Antibody substitutions against the transcriptional activator HlyU

Target, HlyU from Pseudomonadota: MSLFSSIKSIFSSAPSSPKEPEILPSEEYQGFTITPAPIQEDGGYRVNGLITKGDRQHDFIRADMLPSSDSCGVEMVRKAKQMIDQQGDGIF

Starting antibody Fv, numbered sequentially along each chain: VH: EVQLVESGGGLVQPGGSLRLSCAASGFTDDSHDTHWVRQAPGKGLEWVARINPEYGVARYADSVKGRFTISADTSKNTAYLQMNSLRAEDTAVYYCARDDDGERGGSNGLEYWGQGTLVTVSS VL: DIQMTQSPSSLSASVGDRVTITCRASQDLSLLSRNLLAWYQQKPGKAPKLLIYWASSLQSGVPSRFSGSGSGTDFTLTISSLQPEDFATYYCQQYLSSIFTFGQGTKVEIK

The predicted pose of the binder on its target:
């Protein structure tokens, strides 16, 4: 649900408002879907994304800044897997 | 049980250099950024610097840019703050802290703190 | 940088009183329906302790008499019934930016 909203926002606005997530390819992990969605900000990209399982959703918002959207995607996935390993469905 | 232990504080003359260490133990993962936060005597908290240990990306407060360098050695679970060109206004207790990676809400503020190390810059 | 302004600078209150501390940010702290603001307690000679994250979420182990509220640029920390151990200085802090900033602090003194 939130991914569709984010895509619409990207199409409708100029890039002067960096709070719109950039959706990267999602990855399946232990029944969870991990979708990186870095946000371009001054000086780099914020680590951000979404973890879903069925109708349940976890907003993965960090203050971490990295130099590229790809590095943010890799880092988001790495951290999400650690969280899932430690908490399982308890992240919802 | 998690711990952060700062070391390396002491008395130094203006213009001098000092290197602080922040040793971490008991953490089950390596996803936490390390931050330095300082507090001058009788004053409030001032954020100083942070580093992402995986990519080595660092950010600094304007008050220390060009003089302080934060670094990390993930193999030792230790972060460092190299302080050069020290001034009297750098006198403070320096805390290391780590952000909270782990609860159901995701990223949080600074959950983990050391007890601080005193840096005194005096002629 | 994002400026954080707390009010009041200090206050005196009795045990059992309801205490409120306000924090104003120089820009909107919301991102994707979350307000990226934290509250800390610091007792003399001790490191700060995280109380509230996401503006209103209570950190594990923190007594339920503490609560946070607000959104956007205006935030409040409330202590519903002040206890003797709540004598401390309280700080708000934004973490929307990767450059963190703290408010100047509010000292709470018990009468």
């Amino acid at each position: 649900m939130s991914l569709f909203s984010s895509i619409k926002s990207i199409f409708s606005s100029a890039p002067s408002s960096p709070k719109e997530p950039e959706i990267l390819p999602s990855e399946e992990y232990q029944g969870f879907t991990i979708t990186p969605a870095p946000i371009q900000e001054d000086g780099g990209y914020r680590v951000n994304g979404l973890i879903t399982k069925g109708d349940r959703q976890h907003d993965f918002i960090r203050a971490d800044m990295l130099p590229s959207s790809d590095s943010c995607g890799v880092e988001m996935v790495r951290k999400a897997k650690q969280m899932i390993d430690q908490q399982g469905d308890g992240i919802f | 049980e998690v711990q952060l232990v700062e070391s390396g504080g002491g008395l130094v003359q203006p213009g001098g250099s000092l290197r602080l260490s922040c040793a971490a133990s008991g953490f089950t993962d390596d996803s936490h950024d390390t931050h330095w936060v300082r507090q001058a005597p009788g004053k409030g908290l001032e954020w100083v610097a942070r580093i992402n240990p995986e990519y080595g990306v660092a950010r600094y407060a304007d008050s220390v840019k060009g003089r302080f360098t934060i670094s990390a050695d993930t193999s030792k679970n230790t972060a460092y703050l190299q302080m050069n060109s020290l001034r009297a206004e750098d006198t403070a207790v320096y805390y290391c802290a780590r952000d909270d990676d782990g609860e159901r809400g995701g990223s949080n503020g600074l959950e983990y703190w050391g007890q601080g190390t005193l840096v005194t810059v005096s002629s | 940088d994002i400026q954080m302004t707390q009010s009041p600078s200090s206050l005196s209150a009795s045990v059992g009183d309801r205490v409120t501390i306000t924090c104003r940010a120089s820009q909107d702290l919301s991102l994707l329906s979350r307000n990226l603001l934290a509250w800390y307690q610091q007792k003399p000679g001790k490191a700060p302790k995280l109380l509230i994250y996401w503006a209103s979420s209570l950190q594990s182990g923190v007594p339920s008499r503490f609560s946070g509220s607000g959104s956007g640029t205006d935030f409040t920390l409330t202590i519903s019934s002040l206890q003797p151990e709540d004598f401390a200085t309280y700080y708000c802090q934004q973490y929307l930016s990767s450059i963190f900033t703290f408010g100047q602090g509010t000292k709470v003194e018990i009468k």

The structures and binding changes described here all come from computer prediction, with nothing measured in the lab.

Q: Step 1 is heavy Arg50→Tyr + light Ser97→Trp. Arg50 forms a salt bridge with target Asp64 and hydrogen-bonds to the backbone of target Ala63, while Ser97 grazes target Arg46. What happens?

A: The variant is expected to be a weaker binder, so the starting design remains the template, the best so far. Its position on HlyU is uncertain, though losing the charge that pairs with Asp64 may contribute.

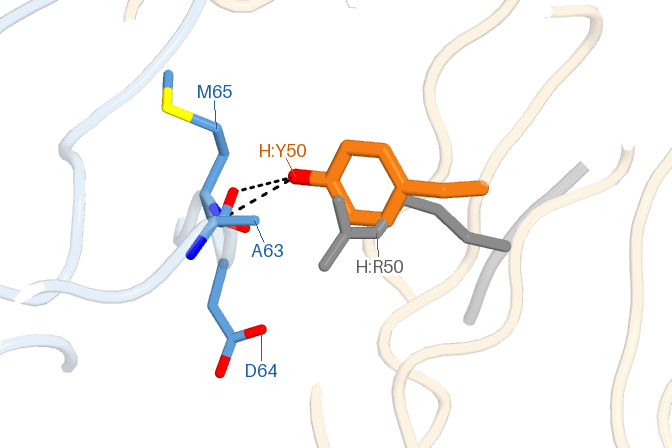
Heavy Arg50→Tyr, with the old side chain gray, the new one orange, and target Ala63, Asp64 and Met65 blue. Each close-up shows one of several predicted models, with close polar atoms joined by dashes; the description keeps to bonds found in a majority of the models.

Q: Step 2 is heavy Gly106→Ser in CDR-H3, where the glycine just brushes target Met83. How does it fare?

A: A stronger binder is expected, and it becomes the template. Ser106 rests against target Ile61 and hydrogen-bonds to its backbone, so the small hydroxyl side chain probably anchors the loop to this strand.

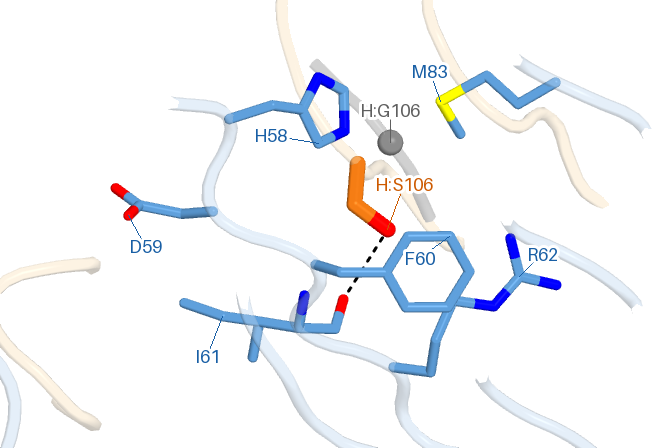
Heavy Gly106→Ser with target His58 through Arg62 and Met83.

Q: Step 3 tries heavy Ser106→Tyr + light Leu32→Lys. Both old residues lie against target Ile61, and the serine also bonds to its backbone. What follows?

A: This pair is expected to make a weaker binder and is dropped. Tyr106 meets target Phe60 and Met83, while Lys32 only skims target Asp59. The new packing apparently cannot replace the hold on Ile61.

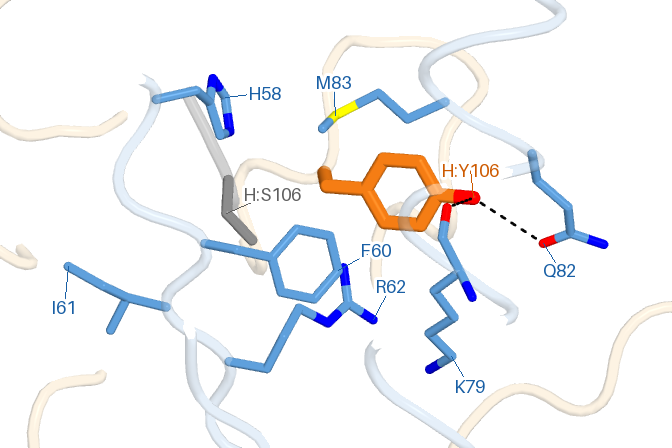
Heavy Ser106→Tyr with target Phe60, Ile61 and Met83.

Q: Step 4 combines heavy Tyr55→Val + light Leu96→Ile + light Ser97→Gly. Tyr55 sits against target Leu66 and Ser71, and the Leu96 backbone hydrogen-bonds to target Arg46, which Ser97 grazes. What is the effect?

A: Expect a much weaker binder; the template stays. No reliable pose emerges to explain this, although valine may be too short to cover the tyrosine's patch.

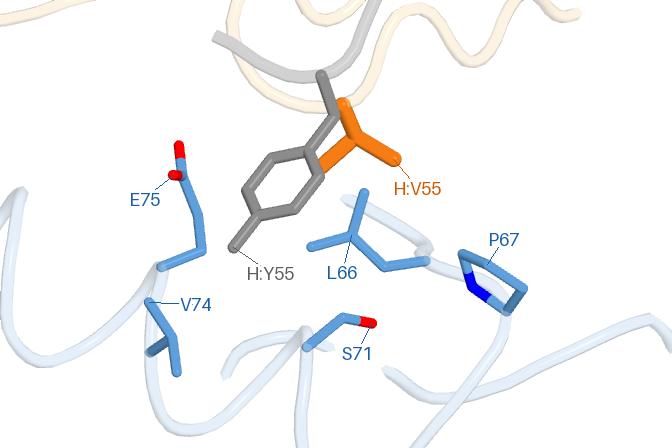
Heavy Tyr55→Val, overlaid on the template's pose, with target Leu66, Pro67 and Ser71.

Q: Step 5 makes heavy Glu103→Asp + heavy Gly105→Glu + light Leu96→Phe. Glu103 brushes target Gln87, Gly105 has no steady partner, and Leu96 bonds through its backbone to target Arg46. How do these compare?

A: The result is expected to be a far weaker binder and is discarded. It cannot be placed on the target with confidence, so the cause stays open.

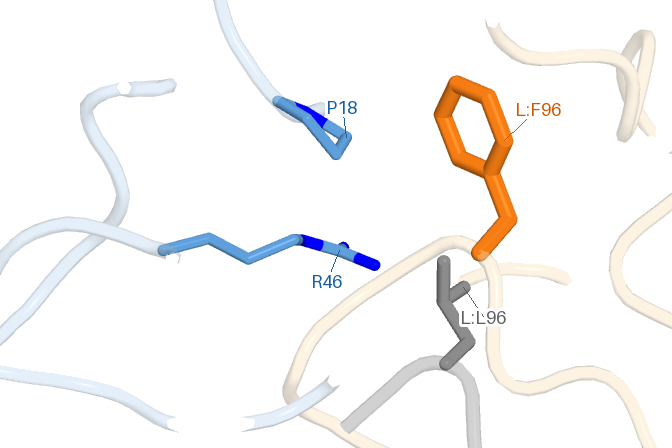
Light Leu96→Phe with target Pro18 and Arg46.

Q: Step 6 is heavy Gly102→Phe + heavy Ser106→Lys. Gly102 has no lasting contact, whereas Ser106 holds target Ile61. What do larger side chains do?

A: They are expected to give a weaker binder, and neither is kept. Phe102 reaches target Lys79, but Lys106 finds no stable partner. Losing the serine's hydrogen bond plausibly outweighs the added packing.

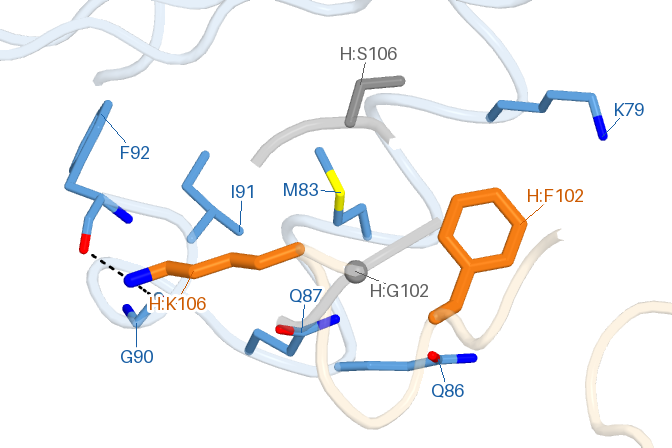
Heavy Gly102→Phe + heavy Ser106→Lys, with the template overlaid on the new pose, beside target Lys79, Met83 and Gln87.

Q: Step 7 brings heavy Arg104→Lys + light Ile99→Leu. Arg104 lightly touches target His58, Ile91 and Phe92, and Ile99 makes no steady contact. What changes?

A: This design is expected to be a stronger binder, and both substitutions enter the template. Lys104 grazes target His58 and Met83, Leu99 remains unengaged, and heavy His32 now leans on target Arg62. These contacts do not clearly explain the gain.

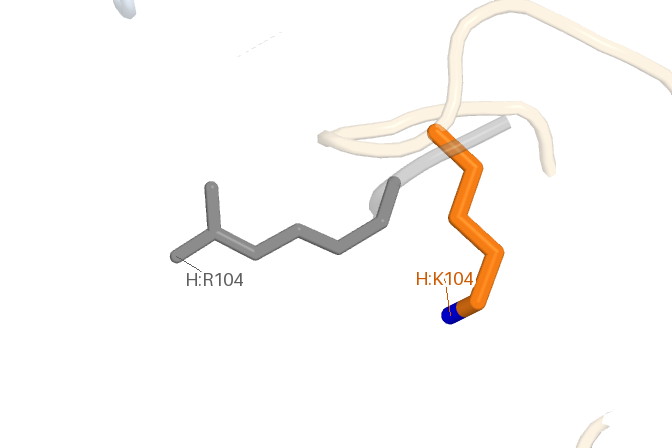
Heavy Arg104→Lys, with no target residue near enough to draw.

Q: Step 8 tests heavy Asp29→Glu + light Leu31→Phe + light Leu36→Phe. Asp29 forms salt bridges with target Arg78 and Lys79, near the like-charged Glu75. Both leucines touch target Ile61, and Leu31 also meets target Ile39. What results?

A: A much weaker binder is expected, leaving the template unchanged. The pose is unresolved; perhaps these sites lack room for larger residues.

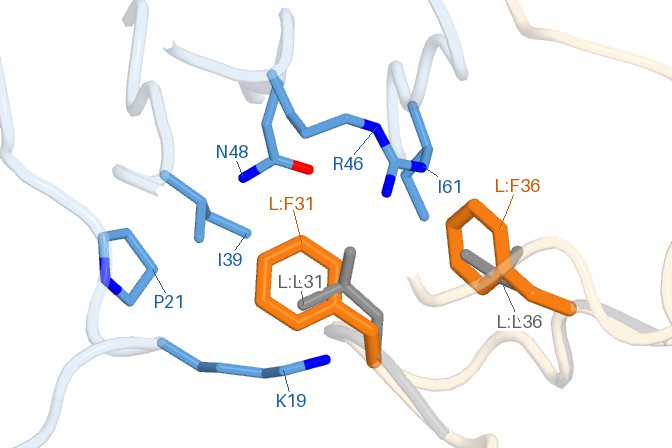
Light Leu31→Phe + light Leu36→Phe, overlaid on the template's pose, with target Ile39, Arg46 and Ile61.

Q: Step 9 is heavy Ser31→Thr + heavy Tyr55→Arg. Ser31 hydrogen-bonds to Glu75 and Arg78 on a target helix, and Tyr55 covers target Leu66, Pro67 and Ser71. How does the pair do?

A: It is expected to be a far weaker binder and is set aside. Thr31 merely brushes Glu75, Arg55 retains only Leu66, and heavy Asp29 loses its bridge to Arg78. Threonine's methyl may disturb the polar contacts, while arginine seems a poor substitute for a flat ring.

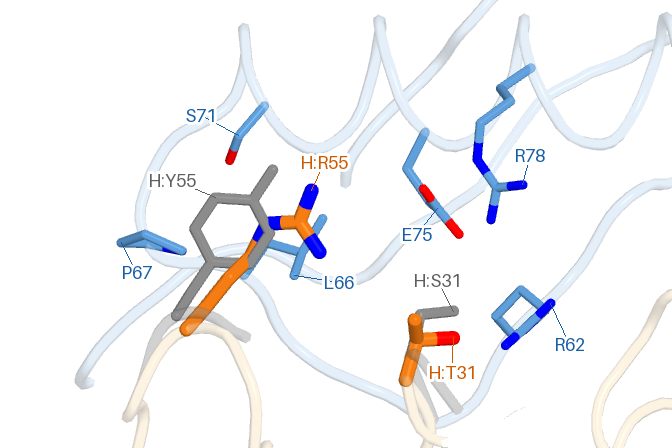
Heavy Ser31→Thr + heavy Tyr55→Arg with target Leu66, Pro67, Glu75 and Arg78.

Q: Step 10 introduces light Arg34→Lys + light Tyr95→Trp. Arg34 rests on target Ile61, and the Tyr95 backbone in CDR-L3 hydrogen-bonds to target Arg46. What happens?

A: The template takes both, as a stronger binder is expected. Those contacts persist, Trp95 adds packing against target Ile61 and Ala63, and heavy Lys104 bonds to the backbone of target Phe92. The larger ring may fill a hydrophobic patch, though neither substitution is tested alone.

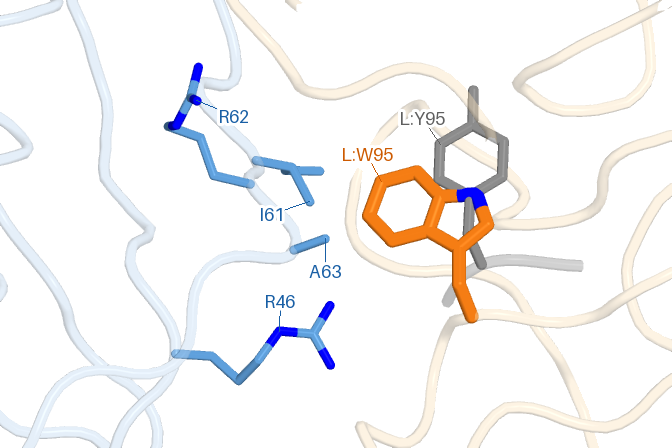
Light Tyr95→Trp with target Arg46, Ile61, Arg62 and Ala63.

Q: Step 11 joins heavy Glu103→Pro + heavy Lys104→Gly + light Leu32→Tyr. Glu103 has no steady partner, Lys104 engages target His58, Ile91 and Phe92, and Leu32 lies against target Asp59 and Ile61. What follows?

A: Together they are expected to make a stronger binder, the new template. The Gly104 backbone hydrogen-bonds to target His58 and Gln87, Pro103 grazes both, and Tyr32 keeps the leucine's partners. Elsewhere, heavy Ser31 gains bonds to target Glu75 and Arg78. Proline and glycine may favor a turn that seats CDR-H3 better, but individual contributions are unknown.

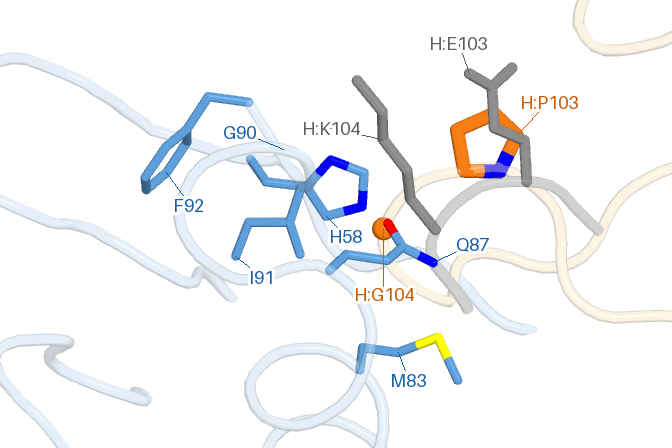
Heavy Glu103→Pro + heavy Lys104→Gly with target His58, Gln87, Ile91 and Phe92.

Q: Step 12 is heavy Ser31→Asn + heavy Ser106→Tyr. Ser31 bonds to target Glu75 and Arg78, and Ser106 now bonds to target His58 and the backbones of Asp59 and Ile61. How does this compare?

A: Expect a weaker binder, so both serines stay. Asn31 bonds to target Glu75 and Lys79, while Tyr106 lies against target His58 and Arg62 without the serine's hydrogen bonds. The ring is probably too large to sit along the strand.

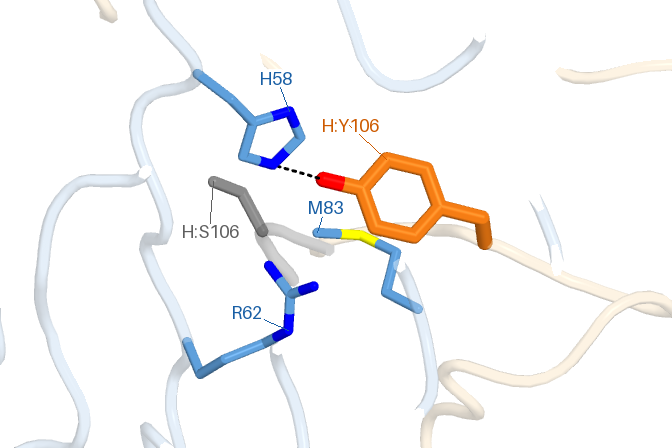
Heavy Ser106→Tyr, with the template overlaid on the new pose, beside target His58, Arg62 and Met83.

Q: Step 13 makes heavy Ser106→His + heavy Ser107→Arg. Ser106 bonds to target His58, Asp59 and Ile61. Ser107 pairs backbone to backbone with Ile61, touches target Arg62 and bonds to the backbone of target Ala63. What is the effect?

A: The variant is expected to be a much weaker binder and is rejected. His106 only packs against Arg62, Arg107 has no lasting contact, and heavy Asp29 loses its salt bridges. Added bulk likely pushes the loop off the strand.

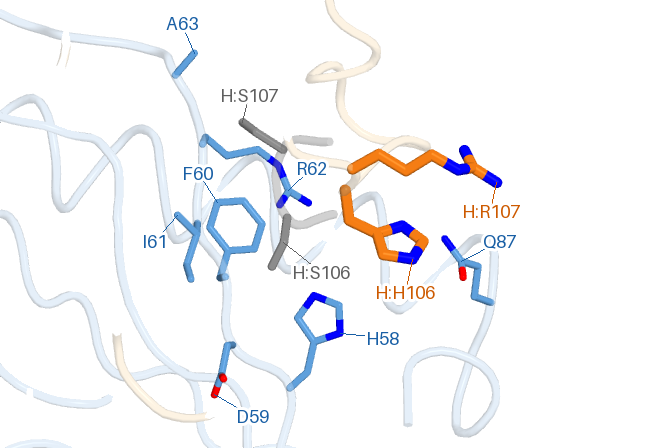
Heavy Ser106→His + heavy Ser107→Arg with target His58 through Ala63.

Q: Step 14 tries heavy Asp29→Met + heavy Asp33→Val in CDR-H1. Asp29 pairs with target Arg78 and Lys79. Asp33 bonds to the backbone of target Met65 but sits near the like-charged Asp64. What does removing both acids do?

A: A far weaker binder is expected, so the template keeps them. Met29 disengages, and Val33 rests against Asp64. Any relief from repulsion seems too small to repay the lost polar contacts.

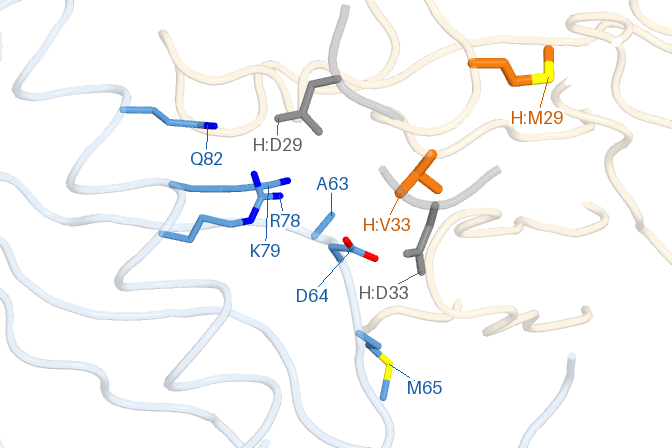
Heavy Asp29→Met + heavy Asp33→Val with target Asp64, Met65, Arg78 and Lys79.

Q: Step 15 pairs heavy Asn52→Glu + light Ser98→Arg. Asn52 skims target Met65 and Leu66. Ser98 touches Met65 and hydrogen-bonds to target Glu41 through both backbone and side chain. What results?

A: This is expected to be a much weaker binder and goes no further. Arg98 keeps Met65 and trades the hydrogen bonds for a salt bridge with Glu41, while Glu52 finds no steady partner. Heavy Ser31, His32 and Asp33 each lose a hydrogen bond, suggesting that the disturbance spreads to CDR-H1.

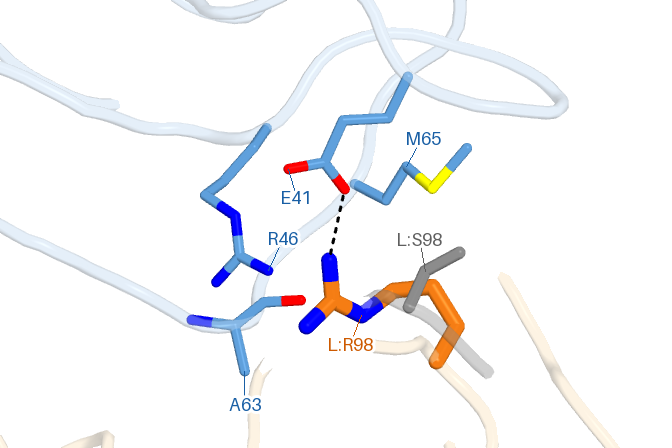
Light Ser98→Arg with target Glu41, Arg46 and Met65.

Q: Step 16 is heavy Asp29→Asn + light Ser33→Trp. Asp29 bridges to target Arg78 and Lys79, and Ser33 bonds to target Asp59 through backbone and side chain. How does it fare?

A: The template stands, since a far weaker binder is expected. Asn29 only brushes the two basic residues, and Trp33 grazes target Ser6 and Asp59. The missing charge, the missing hydroxyl or both could be responsible.

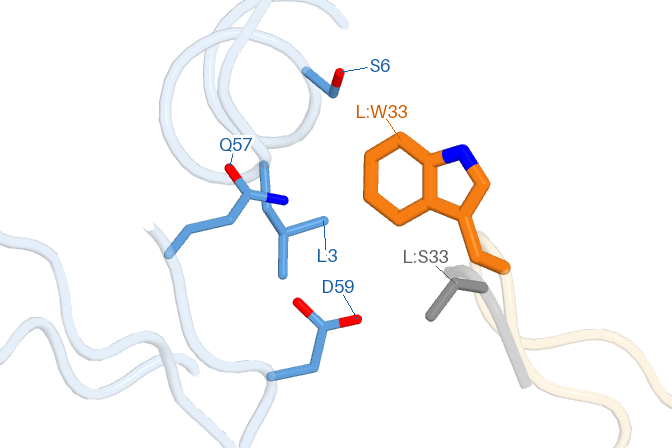
Light Ser33→Trp, with the template overlaid on the new pose, beside target Ser6 and Asp59.

Q: Step 17 tests heavy Pro103→His + light Ser33→Asn. Pro103 lightly touches target His58 and Gln87, while Ser33 holds target Asp59. What changes?

A: These are expected to yield a much weaker binder and are dropped. His103 skims Gln87, Asn33 lets go of the target, and heavy Gly104 and Asp101 lose their bonds to target His58 and Lys79, respectively. Proline may help shape CDR-H3, and Asp59 may suit a short partner.

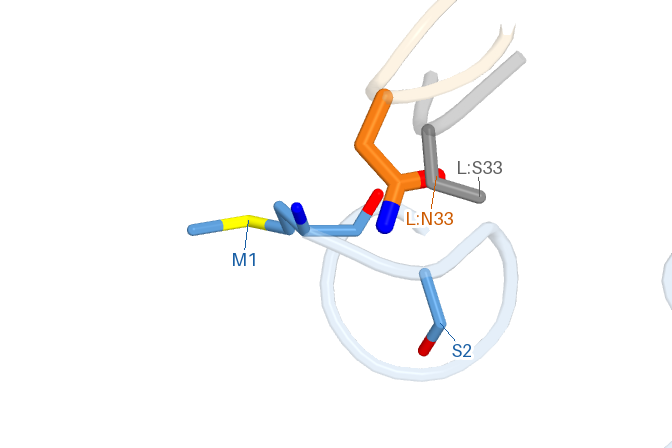
Light Ser33→Asn, with the template overlaid on the new pose, beside target Met1 and Ser2.

Q: Step 18 is heavy His32→Tyr + heavy Asp33→Ile. His32 hydrogen-bonds to target Arg62, and Asp33 to the backbone of target Met65, beside Asp64. What happens?

A: Expect a far weaker binder; neither is adopted. Tyr32 has no stable contact, Ile33 meets Asp64, and the antibody shifts, losing the salt bridges of heavy Asp29. The original polar pair probably helps position the loop.

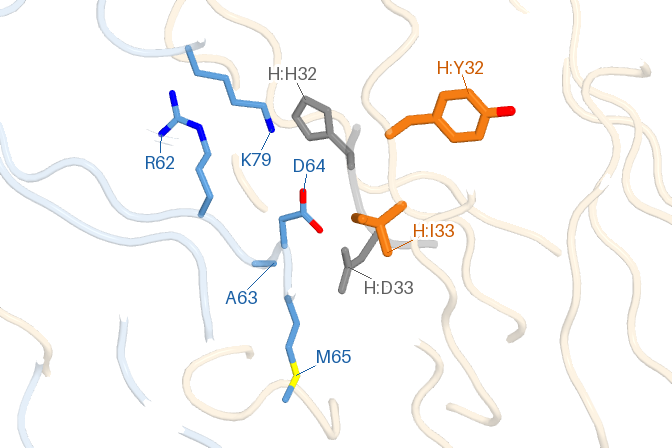
Heavy His32→Tyr + heavy Asp33→Ile with target Arg62, Asp64 and Met65.

The best design is the template from step 11, expected to be a much stronger binder than the start. It carries heavy Glu103→Pro + Arg104→Gly + Gly106→Ser and light Leu32→Tyr + Arg34→Lys + Tyr95→Trp + Ile99→Leu.

Its sequence: VH: EVQLVESGGGLVQPGGSLRLSCAASGFTDDSHDTHWVRQAPGKGLEWVARINPEYGVARYADSVKGRFTISADTSKNTAYLQMNSLRAEDTAVYYCARDDDGPGGSSNGLEYWGQGTLVTVSS VL: DIQMTQSPSSLSASVGDRVTITCRASQDLSLYSKNLLAWYQQKPGKAPKLLIYWASSLQSGVPSRFSGSGSGTDFTLTISSLQPEDFATYYCQQWLSSLFTFGQGTKVEIK

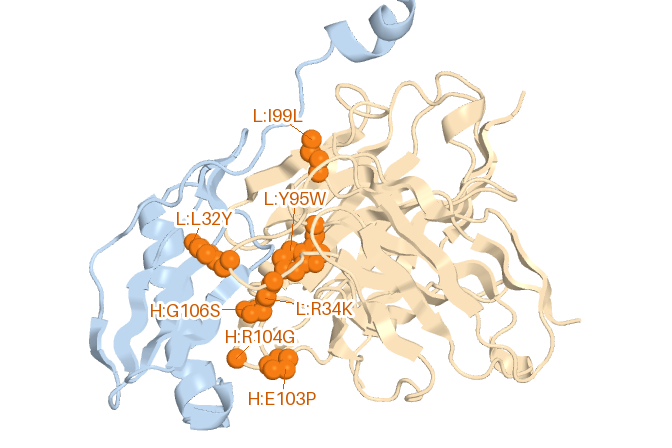
The whole final complex, with HlyU pale blue, the antibody pale orange, and side chains that differ from the start as orange spheres.

The predictions favor a binder that follows the HlyU strand from His58 to Arg62 with small, hydrogen-bonding residues: heavy Gly104, Ser106 and Ser107, and light Ser33. Heavy Ser106 has the clearest support, as the only substitution tested alone. Around target Ile61, they favor nonpolar packing from light Leu31, Tyr32, Leu36 and Trp95.

On the target helix, the favored partners are an acid, heavy Asp29, for Arg78 and Lys79, and a small hydroxyl, heavy Ser31, for Glu75 and Arg78. Heavy Tyr55 lays a ring over target Leu66 and Pro67, polar heavy His32, Asp33 and Arg50 bond along target Arg62 to Met65, and light Ser98 holds target Glu41. Judging from combined substitutions, the predictions argue against enlarging the interface serines, neutralizing heavy Asp29, or making heavy Asp33 hydrophobic just to remove a nearby like charge.